A binder at this site has to cover a surface of mixed chemistry, where small nonpolar side chains, prolines and a tryptophan lie among serines and threonines, with glutamates and several arginines nearby. The problem is to shield the nonpolar groups from water without leaving the polar ones short of partners. The target is a putative HTH-type transcriptional regulator from Actinomadura macrotermitis.

Target sequence, possibly a single domain: MVGVQDPAERLGFLLWHLSQAFNIRAEHALAPLDLTLAQNSALMVLSAHPGASGAELARRCAVTAPAMGRAVDGLVKRGLVERSPRPGSRRIIGLWITSSGVALAERAQELLESIETEILGGFSPAEREEVRRYMVRLVVGAGVYSLT

Starting minibinder, 70 residues: MTEREKMQKLLKKYKKEQRKLLKEQAKAPKPDEKLYLKWKKIQEKIDLVQTYLYLPGVDYEKTLKAIEKI

A model of the two together, with the target as the first chain:
Amino acid sequence: MVGVQDPAERLGFLLWHLSQAFNIRAEHALAPLDLTLAQNSALMVLSAHPGASGAELARRCAVTAPAMGRAVDGLVKRGLVERSPRPGSRRIIGLWITSSGVALAERAQELLESIETEILGGFSPAEREEVRRYMVRLVVGAGVYSLT
Amino acid sequence: MTEREKMQKLLKKYKKEQRKLLKEQAKAPKPDEKLYLKWKKIQEKIDLVQTYLYLPGVDYEKTLKAIEKI
Repeated sequence: MVGVQDPAERLGFLLWHLSQAFNIRAEHALAPLDLTLAQNSALMVLSAHPGASGAELARRCAVTAPAMGRAVDGLVKRGLVERSPRPGSRRIIGLWITSSGVALAERAQELLESIETEILGGFSPAEREEVRRYMVRLVVGAGVYSLT
Repeated sequence: MTEREKMQKLLKKYKKEQRKLLKEQAKAPKPDEKLYLKWKKIQEKIDLVQTYLYLPGVDYEKTLKAIEKI
């Protein structure tokens, strides 16, 4: 039968459900830290790419520039991120995670790693490596540029 | 060790170095140029290792050679 297929046979449906399952758990885990998903993504990316511009950050977090601007404004107000020109490229305003931002990002990472561990709990180390490889190939093939 | 296992160990090493630099940069009163340049070099190495580990058809020896030039 070609009409309505079993949802488990549809990659798009599986991706949707997995993303929702992760995001719901992540929002709950981050709420006590007073962090949105966008704000946590920004802290994660700035931990890997200190001095990123707002545009670079928005692309890597897969959110619109206006949404990233609002997320960053909130982080700056809390002293978790600062705006300052990049060394050697004065035309570029970089975003810099502060010591308070690093500490909060580390707490958030621990909580999110627990969620990932739950989701992957039935996988061997070799299978986890394989999943990671295929997921990277999928996001690269889909034109996503926000890999860490 | 396999070639893949060697790259995985390099990734762990570079990420540890990068974490240390992140904490030093976060303590600086202004963005420090030497720390930023060190960060960029380590990130270039990480990018090369991750390309090898996660994308198909990436040559091990060419990856090592590129890392050594950084």

All structures and binding effects described here are computed, and none is a laboratory measurement.

The starting binder meets the target mainly through two helices. On the first, Leu22 rests against target Ser47, Ile97 and Val102, Ala26 lies on target Thr98, and Arg19 and Lys23 form salt bridges with target Glu106. In the connecting loop, Pro31 sits against target Ser84, Pro87 and Trp96. On the second helix, Tyr36 hydrogen-bonds to target Arg86, Trp39 covers target Ser47, Ala48 and Pro50, and Tyr54 lies along target Arg132, Arg133 and Val136. Each mutant is made from, and compared with, the working design, meaning the best binder so far.

The Pro56Glu mutant is predicted to leave the binder about as able to bind the target as before. Proline, in the loop after the second helix, leans on target Arg137. A glutamate could in principle pair with that arginine, but it finds no lasting partner, while binder Tyr54 picks up a contact with target Leu147. The change is not kept.

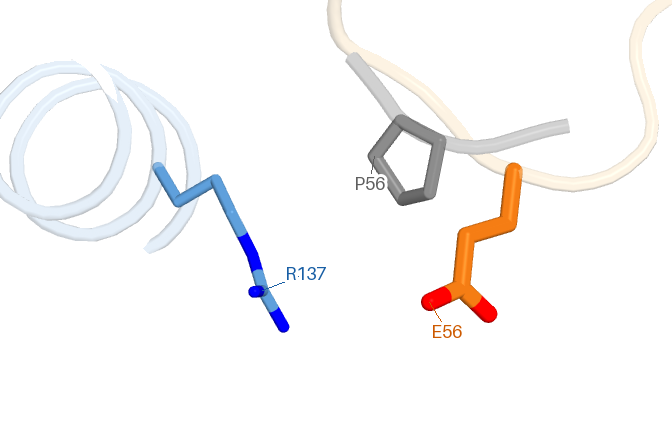
Pro56Glu beside target Arg137, with the old side chain in gray, the new one in orange and target residues in blue. In every panel, a dashed line is a polar contact in that particular model; the text goes by what most predictions agree on, which may be fewer bonds.

The computed outcome of Pro56Gln is no real change in binding. Glutamine preserves the contact with target Arg137 and adds a hydrogen bond to it. Such a bond may do little more than replace one made with water, and the two substitutions suggest a tolerant position. Pro56 stays.

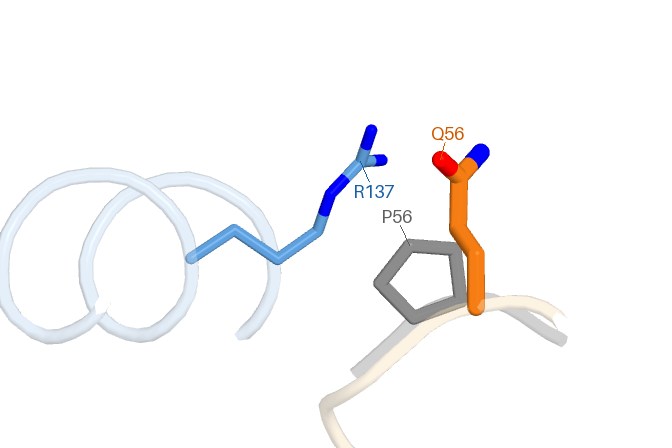
Pro56Gln beside target Arg137.

Ala26Ser is expected to make essentially no difference to binding. Like alanine, serine lies on target Thr98 and bonds through its backbone to target Ser99. It adds a further hydrogen bond to that serine, while binder Lys23 loses touch with target Val102. There appears to be room for a hydroxyl but no net reward for it, so Ala26 is retained.

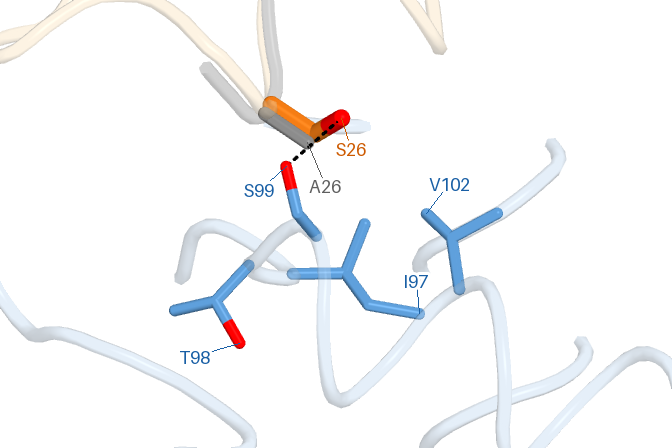
Ala26Ser with target Ile97, Thr98, Ser99 and Val102.

Modeling suggests that Gln18Phe, Leu22Ala and Lys23Arg together greatly loosen binding relative to the working design. This first-helix mutant cannot be placed reliably on the target, so its contacts are unknown. Beforehand, Gln18 only grazes target Ala48, whereas Leu22 and Lys23 both cover target Val102. Removing most of the leucine side chain is a plausible cause, but its effect cannot be separated from the others. None is kept.

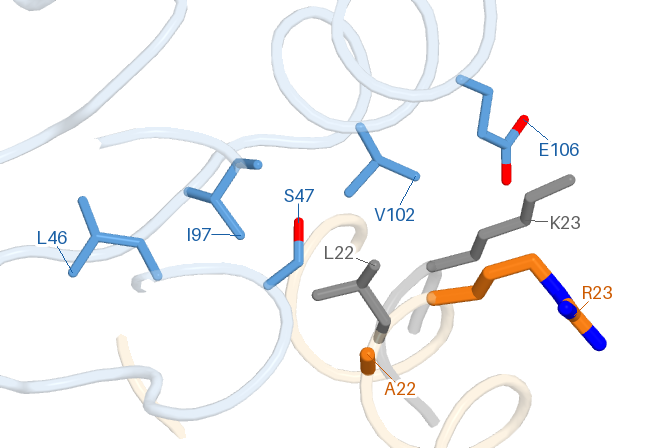
Leu22Ala and Lys23Arg with target Leu46, Ser47, Ile97, Val102 and Glu106.

The Pro31Arg mutant is predicted to be less able to bind. The compact proline ring fits against target Ser84, Pro87 and Trp96, whereas arginine only skims target Ser84, Pro85 and Pro87 and leaves the tryptophan. Binder Trp39 also loses its hydrogen bond to the backbone of target Ala48. A long, charged chain probably supplies neither the close fit nor the loop stiffness of proline, which stays.

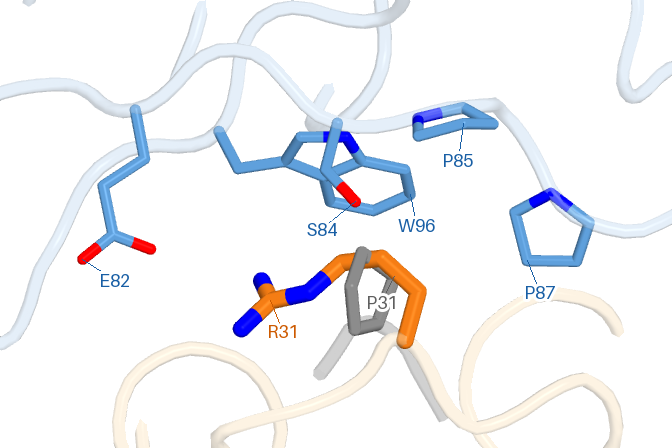
Pro31Arg with target Ser84, Pro85, Pro87 and Trp96.

The predicted outcome of Ala26Lys, Glu33Ala and Leu55Phe is a large loss of binding. Lys26 reaches target Val102 and gives up alanine's contacts with target Thr98 and Ser99. The binder shifts, its Leu22 leaving target Ser47 and Val102 and its Lys23 also leaving that valine. On the second helix Ala33 still meets target Pro87, and in the following loop Phe55 settles on target Val140. Crowding at position 26 is a reasonable inference, though it is not tested alone, and the mutant is dropped.

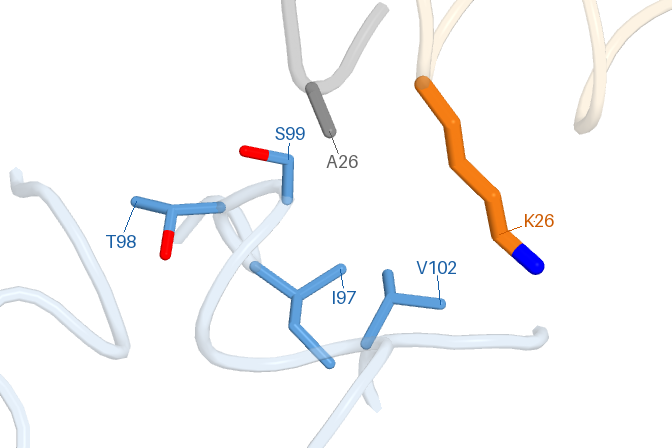
Ala26Lys with target Ile97, Thr98, Ser99 and Val102.

Leu22Met is expected to improve binding. Methionine holds the leucine's contacts with target Ser47, Ile97 and Val102 and extends to target Pro50, perhaps because an unbranched, flexible chain adapts well to this patch. Farther away, binder Gln50 gains a hydrogen bond to the backbone of target Thr148, and binder Tyr54 meets target Val140 and Thr148. Binder Trp39 and Gln43 stop resting on target Ala48 and His49, respectively, so the effect may not be purely local. This mutant becomes the working design.

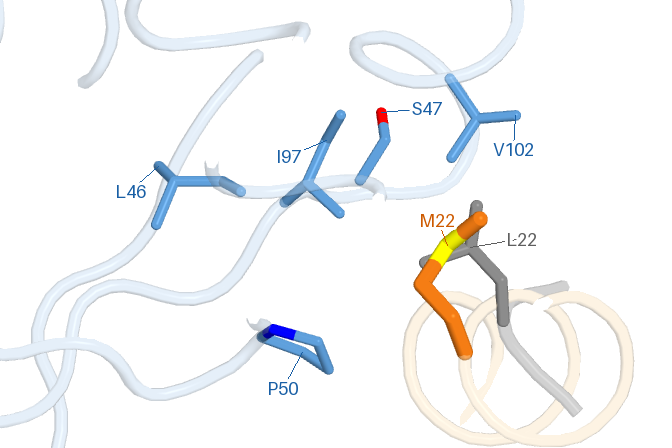
Leu22Met with target Leu46, Ser47, Pro50, Ile97 and Val102.

The modeled complex suggests that Lys27Leu loosens binding sharply. Either side chain at this first-helix position merely brushes target Ser99, so the local contacts do not explain the result. Elsewhere, binder Met22 parts from target Ile97 and binder Gln50 and Tyr54 release target Thr148, although binder Trp39 settles back on target Ala48. The effect may be indirect, and Lys27 stays.

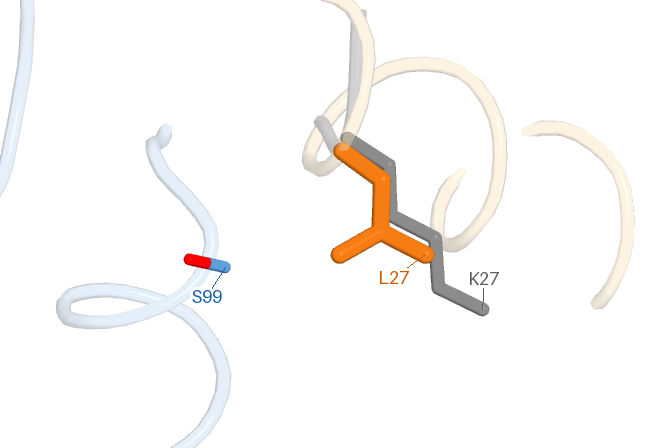
Lys27Leu beside target Ser99.

The Gln18Arg mutant is predicted to leave the binder better able to bind. Where glutamine hardly reaches target Ala48, arginine lies against it. No salt bridge appears, so the benefit may come from the longer side chain covering a small nonpolar group. The contacts of binder Gln50 and Tyr54 with target Thr148 disappear here too, which suggests they are dispensable. Arg18 joins Met22 in the working design.

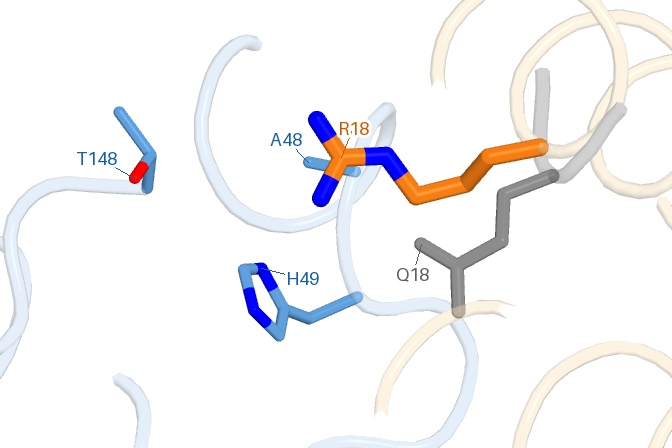
Gln18Arg with target Ala48, His49 and Thr148.

The computed outcome of Leu21Val, Met22Leu and Trp39Met is a gain in binding. Position 21, on the first helix, has no persistent target contact before or after. The restored Leu22 touches target Ser47, Pro50 and Val102, where methionine in the working design touches Ser47, Ile97 and Val102. Met39 keeps target Pro50 but gives up tryptophan's contact with target His49 and its hydrogen bond to the backbone of target Ala48.

Meanwhile binder Lys23 trades its salt bridge with target Glu106 for contact with target Val102, and binder Arg4 pairs with target Glu129, close to the like charge of target Arg133. A smaller residue at 39 may let the helices seat differently around target Pro50, but no single change can take the credit. All three are carried forward, along with Arg18.

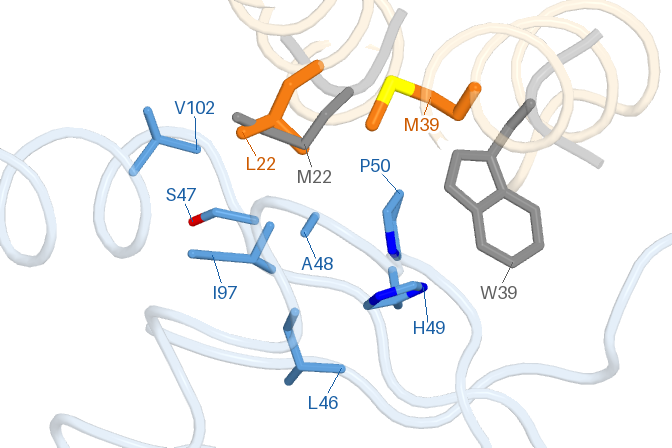
Met22Leu and Trp39Met with target Ser47, Ala48, His49, Pro50, Ile97 and Val102.

Lys27Met is expected to make no appreciable difference to binding. Methionine, like lysine, makes only glancing contact with target Ser99. Loss of the positive charge is therefore an unlikely full explanation for the leucine result, although the working design has changed in between. Lys27 is retained.

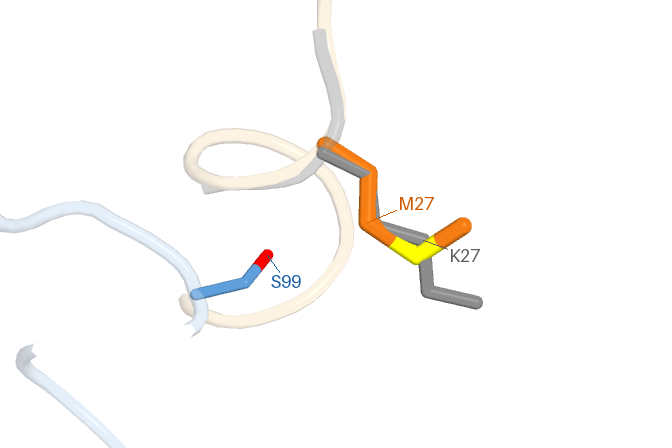
Lys27Met beside target Ser99.

The modeled complex suggests that Leu22His, Asp47Leu and Tyr54Glu together loosen binding severely. His22 hydrogen-bonds to the backbone of target Ser47 and exchanges target Pro50 for Ile97. On the second helix, Leu47 adds target Leu147 to aspartate's contact with target Thr148, and Glu54 forms a salt bridge with target Arg132 while still touching target Val136. Binder Arg4 loses target Glu129, and binder Leu55 loses target Arg137. The new polar bonds may not repay the cost of taking polar groups out of water where leucine and an aromatic ring used to lie. The mutant is set aside.

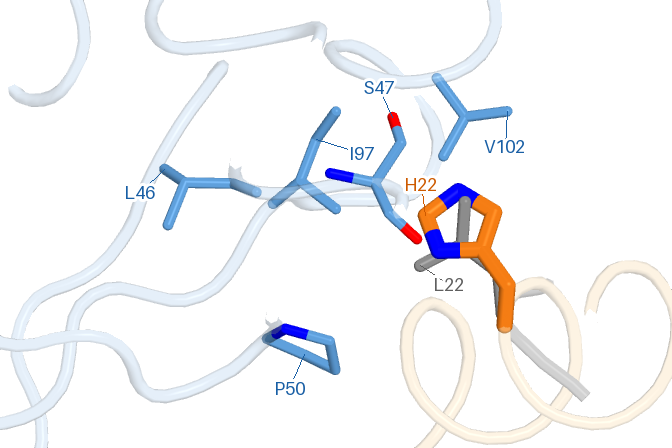
Leu22His with target Leu46, Ser47, Pro50, Ile97 and Val102.

The mutant combining Ala26Ile, Gln43Arg and Asp47Glu is predicted to be less able to bind. Arg43 adds a hydrogen bond to target His49, and Glu47 adds contact with target Leu147. Ile26, however, lies on target Thr98 and Ser99 without the backbone hydrogen bond. Binder Arg19 also loses its salt bridge to target Glu106, and binder Leu22 and Lys23 leave target Val102. This pattern would fit a bulky residue propping the first helix away from the surface, though the other changes may contribute. None is adopted.

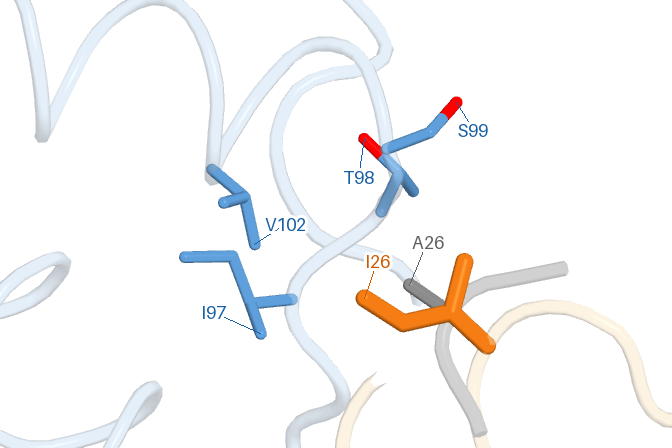
Ala26Ile with target Ile97, Thr98, Ser99 and Val102.

The predicted outcome of Glu33Gln is no real change in binding. Both side chains rest on target Pro87, a contact that does not seem to need a charge. The working design keeps Glu33.

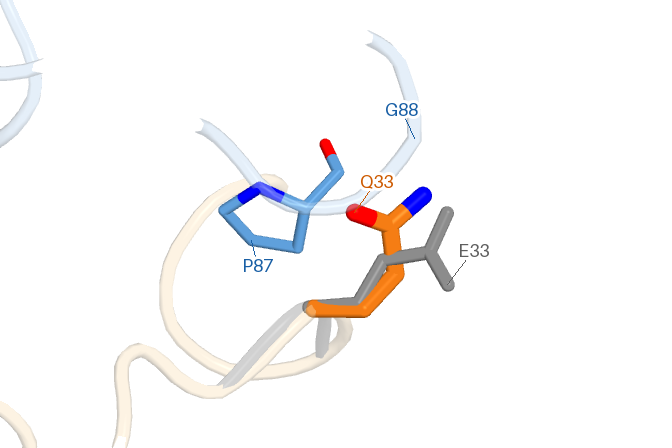
Glu33Gln with target Pro87 and Gly88.

Leu22Ala, Glu33Ala and Gln50Asn together are expected to impair binding greatly. Ala22 retains target Pro50 but no longer reaches target Ser47 or Val102, and binder Arg4 and Arg19 lose their salt bridges. Ala33 still touches target Pro87. Asn50, replacing a second-helix glutamine that scarcely meets the target, bonds to the backbone of target Thr148, and binder Lys23 regains target Glu106. These additions apparently fall short, and the gap left at position 22 is again a likely but unproven cause. The changes are discarded.

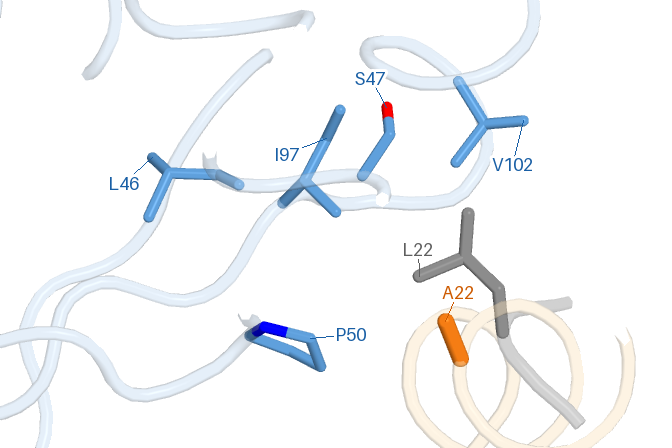
Leu22Ala with target Leu46, Ser47, Pro50, Ile97 and Val102.

Modeling suggests that Ala26Asn, Lys27Tyr and Thr51Asp make binding much looser than in the working design. Asn26 stays on target Thr98 but lacks the backbone hydrogen bond to target Ser99. Tyr27 and, on the second helix, Asp51 lose their predecessors' faint contacts with target Ser99 and Leu147. Binder Leu22 gains target Ile97, but binder Lys23 and Leu55 leave target Val102 and Arg137. Enlarging position 26 may be responsible, though position 27 can also be sensitive. The mutant is not kept.

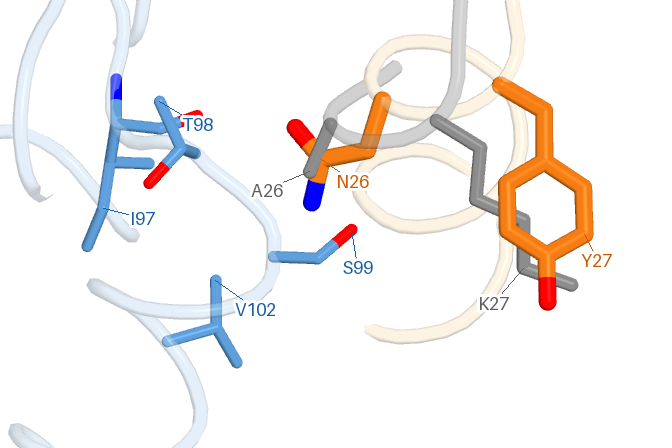
Ala26Asn and Lys27Tyr with target Ile97, Thr98, Ser99 and Val102.

The best design overall differs from the start by Gln18Arg, Leu21Val and Trp39Met, with position 22 back at leucine. It is predicted to bind far better than the starting binder, and its interface is modeled with confidence.

Final sequence: MTEREKMQKLLKKYKKERRKVLKEQAKAPKPDEKLYLKMKKIQEKIDLVQTYLYLPGVDYEKTLKAIEKI

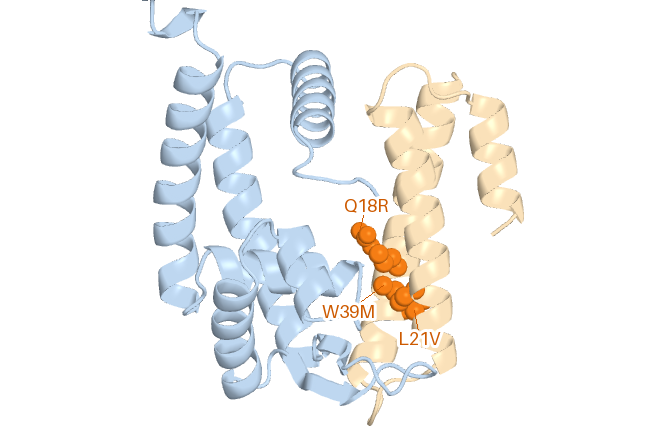
The whole final complex, with the target in pale blue, the binder in pale orange and the side chains from Gln18Arg, Leu21Val and Trp39Met as orange spheres.

For this target, the predictions favor a first helix that lies close to the surface, with a sizeable nonpolar residue, leucine or methionine, at binder position 22 against target Ser47, Pro50 and Val102. One turn along, position 26 does best with alanine or serine, which preserve the backbone hydrogen bond to target Ser99. Single changes support arginine at 18, over target Ala48, and proline at 31, against target Pro87 and Trp96. Methionine at 39 is favored only as part of a combination. Binder Tyr36 on target Arg86 and Trp96, binder Tyr54 on target Arg132 and Val136, and the salt bridges from binder Arg4 and Arg19 to target Glu129 and Glu106 also support the modeled interface, though none is tested alone.

Binder positions 33 and 56 accept the single polar substitutions tried, without predicted benefit. The predictions argue against arginine at 31 and leucine at 27 and, on the weaker evidence of combined changes, against alanine or histidine at 22 and lysine, isoleucine or asparagine at 26. They give little reason to add hydrogen bonds or salt bridges at the expense of close nonpolar fit.